The site on the N-terminal domain of DsbD, a thiol:disulfide interchange protein from Pseudomonadota, posed a problem of mixed chemistry. A binder had to satisfy the backbone hydrogen bonds of an exposed strand while covering leucines, valines and prolines interspersed with polar residues. Everything said here about structure and binding came from computed models, not measurements.

The target sequence: MDKPQPVTKAPDQPDATDSAQVVSVAARWHVNANPASFDYLIPTQLEFTGTNPLTIRYPAGKRFSAAFAREAISVYSGTVAIDADFADQQRPAQLRLRVQACSDEICLPPATLPVPLH

The starting 73-residue minibinder: PPADRAEILPVRDPDGEVVLNVLIRLRADDPRIRIVIAPPIPDGETRAFDSLAEARRWLRENNPEYEDEDEDD

Backbone model:
Amino acid sequence: MDKPQPVTKAPDQPDATDSAQVVSVAARWHVNANPASFDYLIPTQLEFTGTNPLTIRYPAGKRFSAAFAREAISVYSGTVAIDADFADQQRPAQLRLRVQACSDEICLPPATLPVPLH
Amino acid sequence: PPADRAEILPVRDPDGEVVLNVLIRLRADDPRIRIVIAPPIPDGETRAFDSLAEARRWLRENNPEYEDEDEDD
């Protein structure tokens, strides 16, 4: 069983490597694409309450080489659009977006964000 | 239904520090949910805007690390 282990614990000093001044633009965070590259990664996912969509289309992610993974992982950064199609007059009661932020060295626990419907 | 609306939502690490922001937009007449991943902002508050363009303008003015990747503005 050769699944890479996620880095769930921060290294000794997970902020800047050496200096806060160096870190201000170096740290890059992204979220996993859907589908995620490994089963230990949490994909970006829309969650619906009430009415479900007829279809959901997630865009292709970009490849990203992270120190914690043996192979490049599929991620979203910048502008992405997820398409969810509903029957004409139907909308969900609630819509949430589950994301897992990862950097080169670590993935955080997933966060669930409320998506505004109005 | 309202027209364009956008919200900037912080994503935080376990220590409570904002690590990135997710800008989310949904239109009543468009099935697409638009997501922009942006660098952190210091106060980390959720903010609502009347349009994606207004939200991205706010990010440019208040987050020097923010860079537009598309021509949505």

The binder's third strand paired with the target's backbone from Gly78 to Ile82, while its first two strands lay against target residues including Trp29 and the stretch from Leu108 to His118. Each step mutated the binder and was compared with the parent sequence, the best design up to that point.

The first step, E7D with E65M, reduced predicted binding. On the binder's first strand, Asp7 kept the contact with target Pro116 and added a hydrogen bond to His118, while loop residue Met65 only grazed the target. These contacts did not explain the decline.

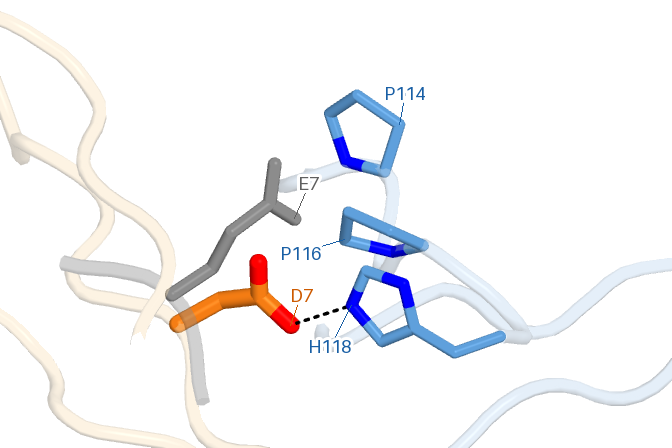
E7D near target Pro116 and His118, with the old side chain gray, the new one orange and target residues blue. These views use one predicted model apiece and draw its polar contacts as dashes; the text counts only contacts that most of the models share.

L9Q and L20V together were predicted to diminish binding greatly. Binder Gln9 traded packing against target Pro114 for a hydrogen bond to its backbone. On the second strand, the shorter Val20 still reached target Trp29 but lost His30 and Ala101. Both mutations removed nonpolar surface, a plausible cost.

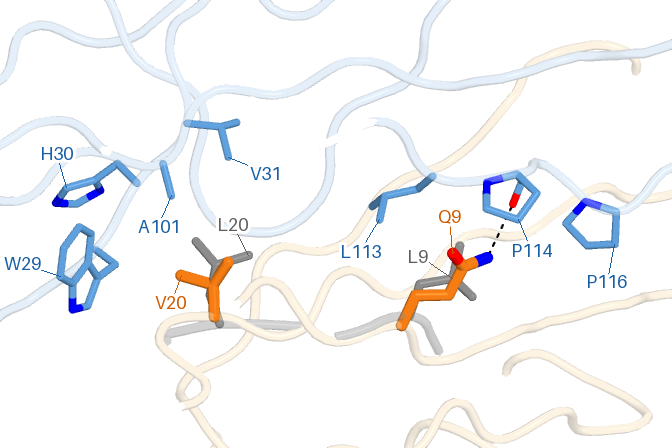
L20V and L9Q with target Trp29, His30, Ala101, Leu113 and Pro114.

With R34I and D72Y, predicted binding improved, and this became the parent sequence. Binder Arg34, on the third strand, had rested on target Thr79. Ile34 packed against target Ala81 instead, and the binder's tail residue Tyr72 covered Thr79. Isoleucine favors strands and suits a small nonpolar neighbor, though either mutation could have supplied the gain.

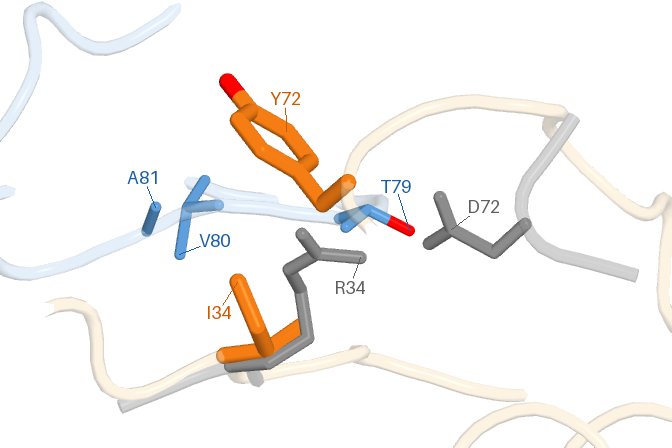
R34I and D72Y beside target Thr79, Val80 and Ala81.

The pair R5F and I35R was predicted to bind much more weakly. Binder Phe5 could not make arginine's hydrogen bond to the backbone of target His118. Binder Arg35 lost isoleucine's backbone pairing with target Val80 and its packing against Val80 and Leu97. A charge was probably unwelcome among those nonpolar residues.

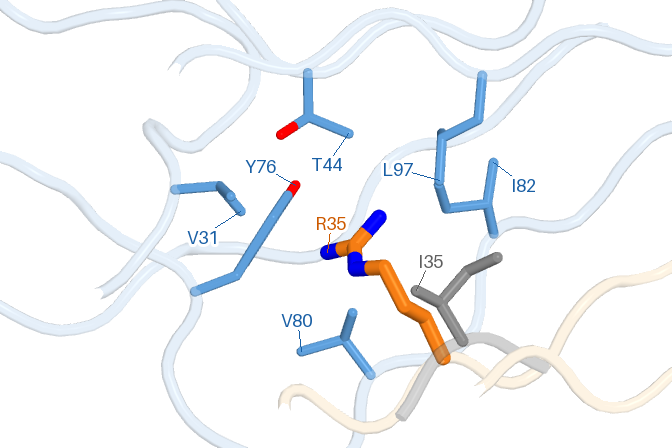
I35R among target Val80, Ile82 and Leu97.

Combining P31L with V36L also cut predicted binding sharply. In the loop before the binder's third strand, Leu31 kept the backbone bond to target Ala84 and shifted from Asp85 to Phe86. Binder Leu36 added target Gly78 to its Thr79 contact. The contacts offered no clear cause.

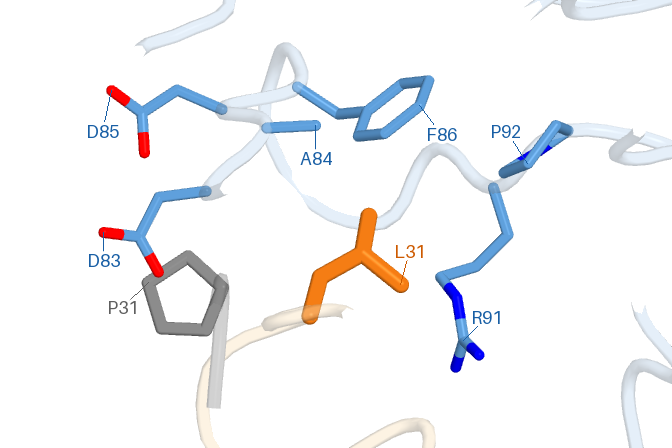
P31L near target Ala84, Asp85 and Phe86.

D13L with I34M was predicted to diminish binding substantially. Binder Leu13, in a loop, still touched target Leu108, and Met34 still touched target Ala81, but binder Pro14 left target Pro109. A disturbed loop or the loss of isoleucine's branched shape might have been responsible.

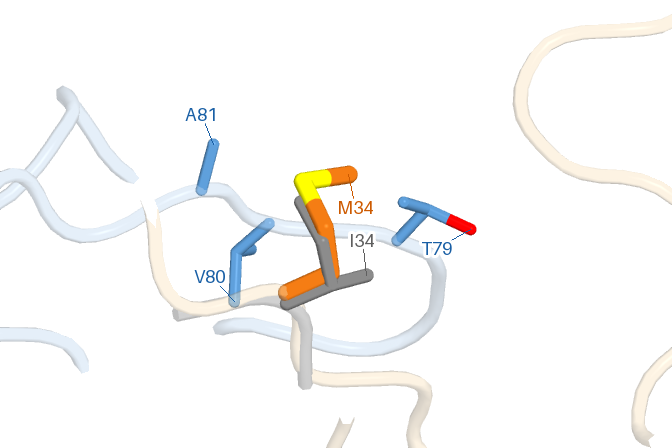
I34M beside target Thr79, Val80 and Ala81.

For R5S and I35Q, predicted binding was greatly reduced. Binder Ser5 made no lasting contact where arginine had reached target His118, and Gln35 lost both the pairing with target Val80 and the packing on Leu97. Even an uncharged polar side chain seemed unsuitable at 35, although position 5 had again changed alongside it.

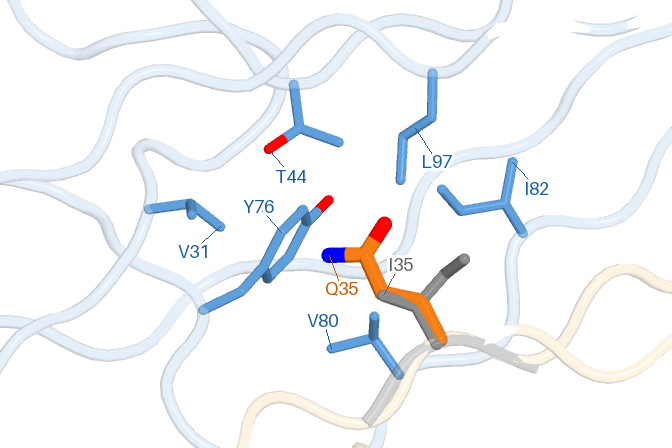
I35Q among target Val80, Ile82 and Leu97.

L26F and E71S left predicted binding essentially unchanged, and the parent sequence stayed. On the binder's second strand, Phe26 kept the contact with target Leu95 and added Leu117, suggesting room for a ring but no need for one. Binder position 71 had no steady contact either way.

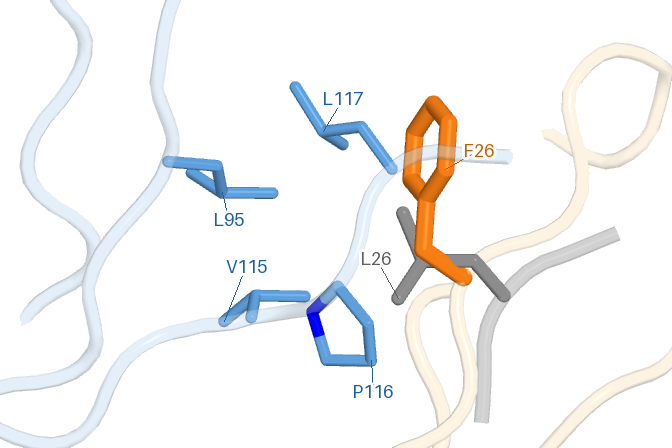
L26F near target Leu95 and Leu117.

The step to I34H and E69D was predicted to bind far more weakly. Binder His34 only brushed target Ala81, where isoleucine had packed, while tail residue Asp69 settled against target Gly78. A flat, polar ring was probably a poor substitute for isoleucine, though its effect was not isolated.

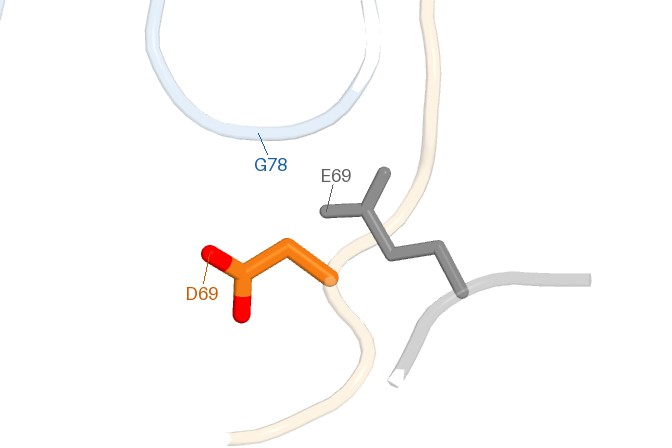
E69D near target Gly78, with the old binder laid onto the new pose.

R32L with Y72F made no real difference to predicted binding and was not kept. At the start of the binder's third strand, position 32 moved from target Ala81 to Asp83, and Phe72 lost tyrosine's contact with target Thr79. That tail contact therefore looked dispensable.

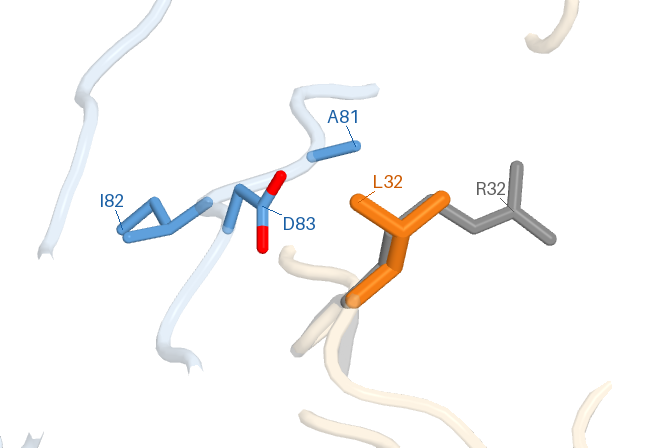
R32L beside target Ala81, Ile82 and Asp83.

Introducing R5Y and I33P reduced predicted binding steeply. Binder Tyr5 packed against target Pro116 and His118 but lacked arginine's hydrogen bond. Binder Pro33 retained a backbone bond to target Ile82, yet the nearby bond from binder Pro31 to target Ala84 disappeared. Proline, which has no amide hydrogen, may have distorted the strand.

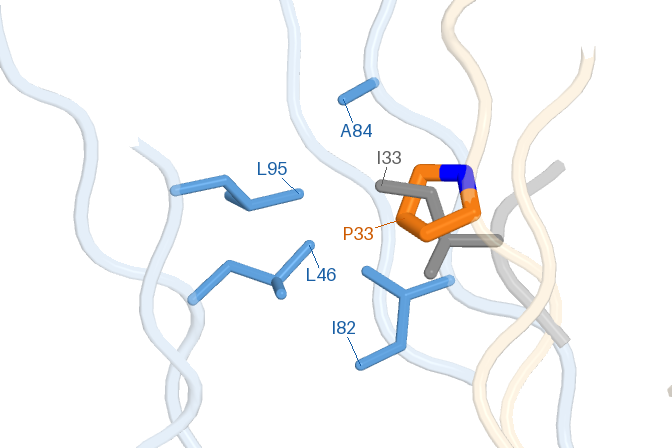
I33P with target Leu46, Ile82 and Ala84.

E7R and R12K were predicted to boost binding and entered the parent sequence. Binder Arg7 added a hydrogen bond to the backbone of target Pro116, which glutamate had only packed against, and binder Arg5 shifted its bond from target His118 to Leu117. Position 12 hardly reached target Leu108 before or after. Arginine can donate to backbone carbonyls, unlike charged glutamate or aspartate, making position 7 the likelier contributor.

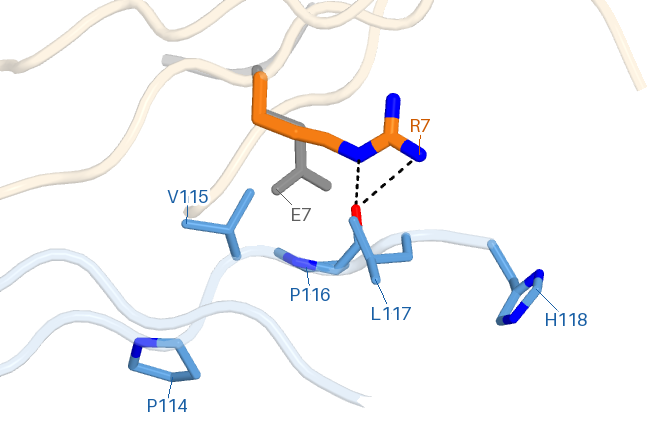
E7R beside target Pro116, Leu117 and His118.

With P31F and I33M, predicted binding was about the same, so neither was retained. Binder Phe31 spread across target Phe48, Phe86 and Leu95, among others, and Met33 added Leu95 and Val115 to its Leu46 contact. Binder Arg5 and Arg7 lost their bonds to the target backbone, however, perhaps cancelling the extra packing.

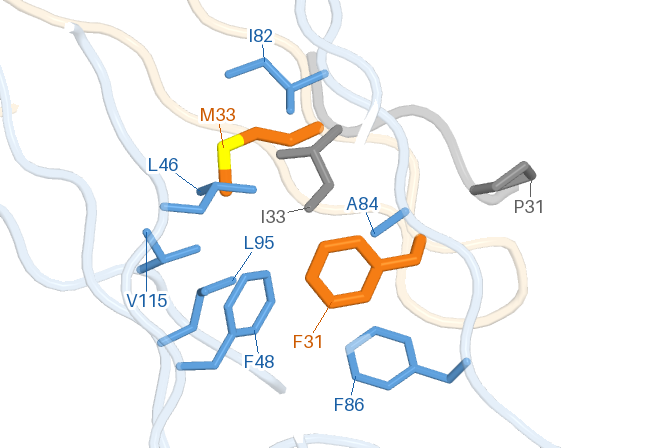
P31F and I33M among target Leu46, Phe48, Phe86, Leu95 and Val115.

R7E with V22K was predicted to diminish binding severely. The return to glutamate removed the bond to target Pro116, and binder Arg5 lost Leu117. Lys22, on the binder's second strand, pressed against target Leu97 and Leu113, which valine had only skimmed. Placing a charge between leucines probably compounded the lost bonds.

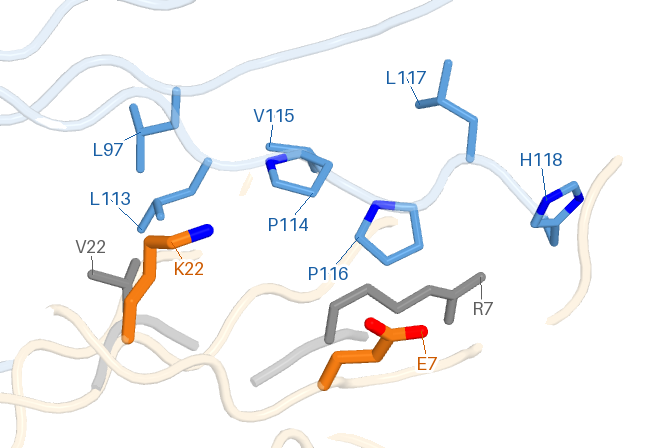
R7E and V22K with target Leu97, Leu113, Pro116 and Leu117.

After I35L and A38V, the binder was predicted to bind more tightly, and both mutations joined the parent sequence. Binder Leu35 preserved the pairing and packing with target Val80 and also reached Ile82 and Leu97. Position 38 had no steady target contact before or after. Leucine apparently fitted this nonpolar pocket better, though Val38 could have helped by stabilizing the strand.

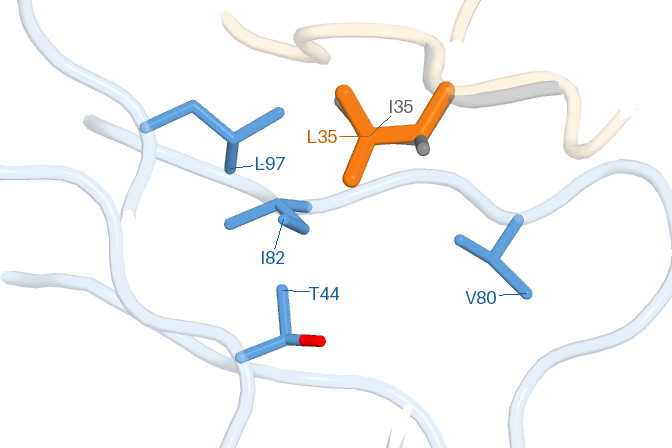
I35L among target Val80, Ile82 and Leu97.

V11A and I37V left predicted binding about level and were set aside. Binder Ala11 gave up target Val99, and Val37, on the third strand, lost target Val31 while keeping Tyr76, Ser77 and the backbone bond to Gly78. Both positions seemed to tolerate some trimming.

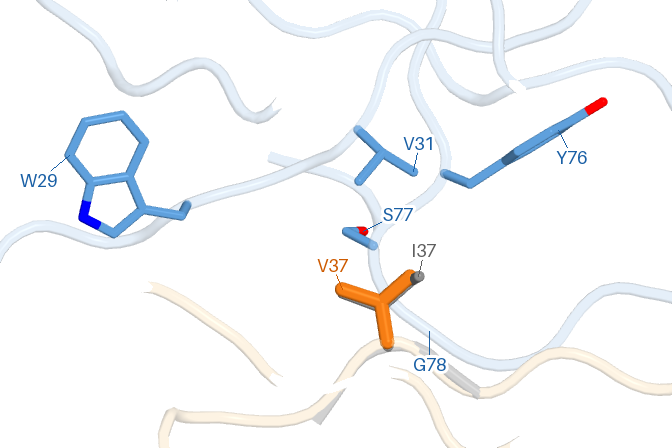
I37V near target Val31, Tyr76, Ser77 and Gly78.

Predicted binding was reduced by I33M with I34L. Both binder residues kept their target partners, Leu46, Phe48 and Ile82 for Met33 and Ala81 for Leu34, but binder Arg56 lost its hydrogen bond to target Thr79. Since Met33 had been tolerated alongside Phe31, losing the strand-favoring isoleucine at 34 was the more plausible cause.

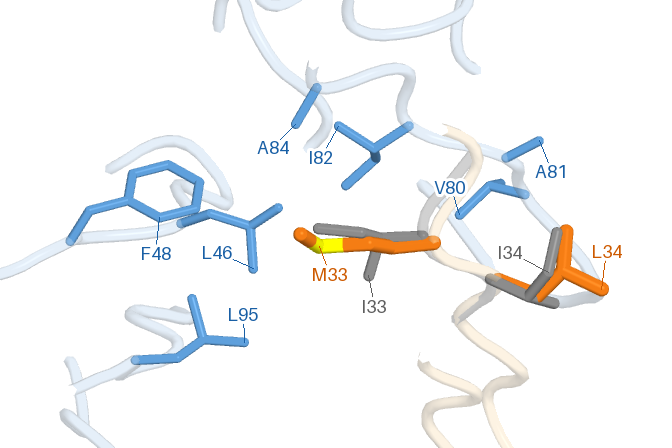
I33M and I34L with target Leu46, Phe48, Ala81 and Ile82.

The combination of A28D and I33E was predicted to bind much more weakly. Binder loop residue Asp28 gained a hydrogen bond to target Arg91, but Glu33 lost target Phe48, and binder Leu35 stopped packing on target Val80. A carboxylate beside target Leu46 probably paid heavily for shedding water.

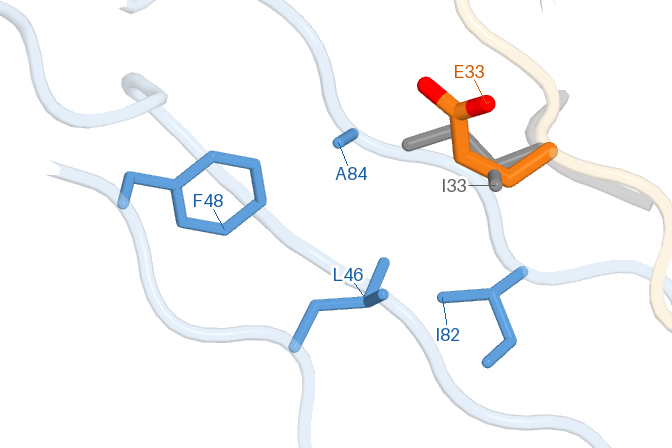
I33E among target Leu46, Phe48 and Ile82.

Pairing I34H with I37V was predicted to diminish binding markedly. Binder His34 still touched target Ala81, but Val37 lost Val31 and Tyr76, and binder Arg56 again lost target Thr79. Val37 had been tolerated earlier, whereas both designs with His34 fared badly, which pointed toward the histidine.

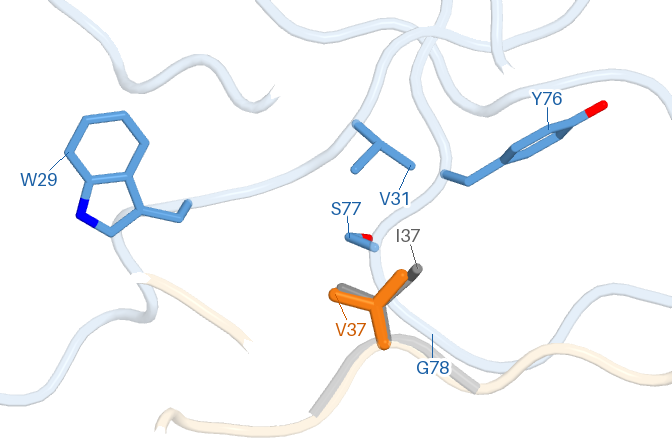
I37V beside target Val31, Tyr76, Ser77 and Gly78.

The best design carried E7R, R12K, R34I, I35L, A38V and D72Y. It was predicted to bind far more tightly than the starting design, with a confidently modelled interface.

Its sequence: PPADRARILPVKDPDGEVVLNVLIRLRADDPRIILVIVPPIPDGETRAFDSLAEARRWLRENNPEYEDEDEYD

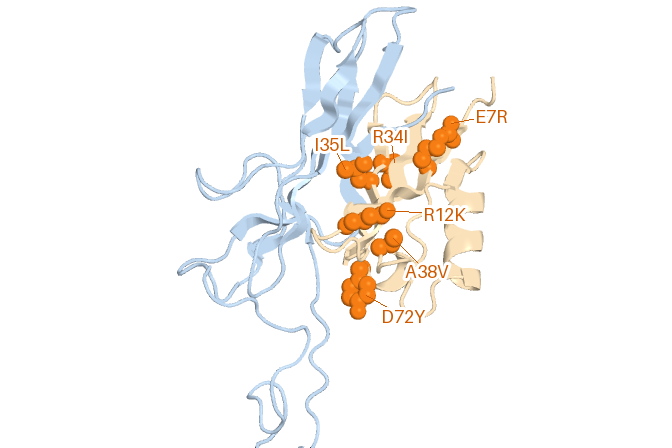
The final complex, with the target pale blue, the binder pale orange and side chains that differ from the start as orange spheres.

The predictions favored a binder whose positions 31, 33, 35 and 37 bonded to the backbone of target Ala84, Ile82, Val80 and Gly78. Along that edge they preferred a nonpolar residue at 33 against target Leu46 and Phe48, isoleucine at 34 over Ala81, leucine at 35 among Val80, Ile82 and Leu97, and isoleucine or valine at 37. Arginines at binder positions 5 and 7 suited the backbone of target Leu117 and Pro116, while nonpolar residues at 9, 20, 22 and 26 covered target Leu113, Trp29, Leu97 and Leu95.

The models disfavored designs with polar or charged residues at binder positions 9, 22, 33 or 35, proline at 33, an acid at 7, or a replacement for Arg5 or Ile34. Extra aromatic bulk at 26 or 31 brought no predicted gain. Because mutations came in pairs, each of these preferences remained an inference.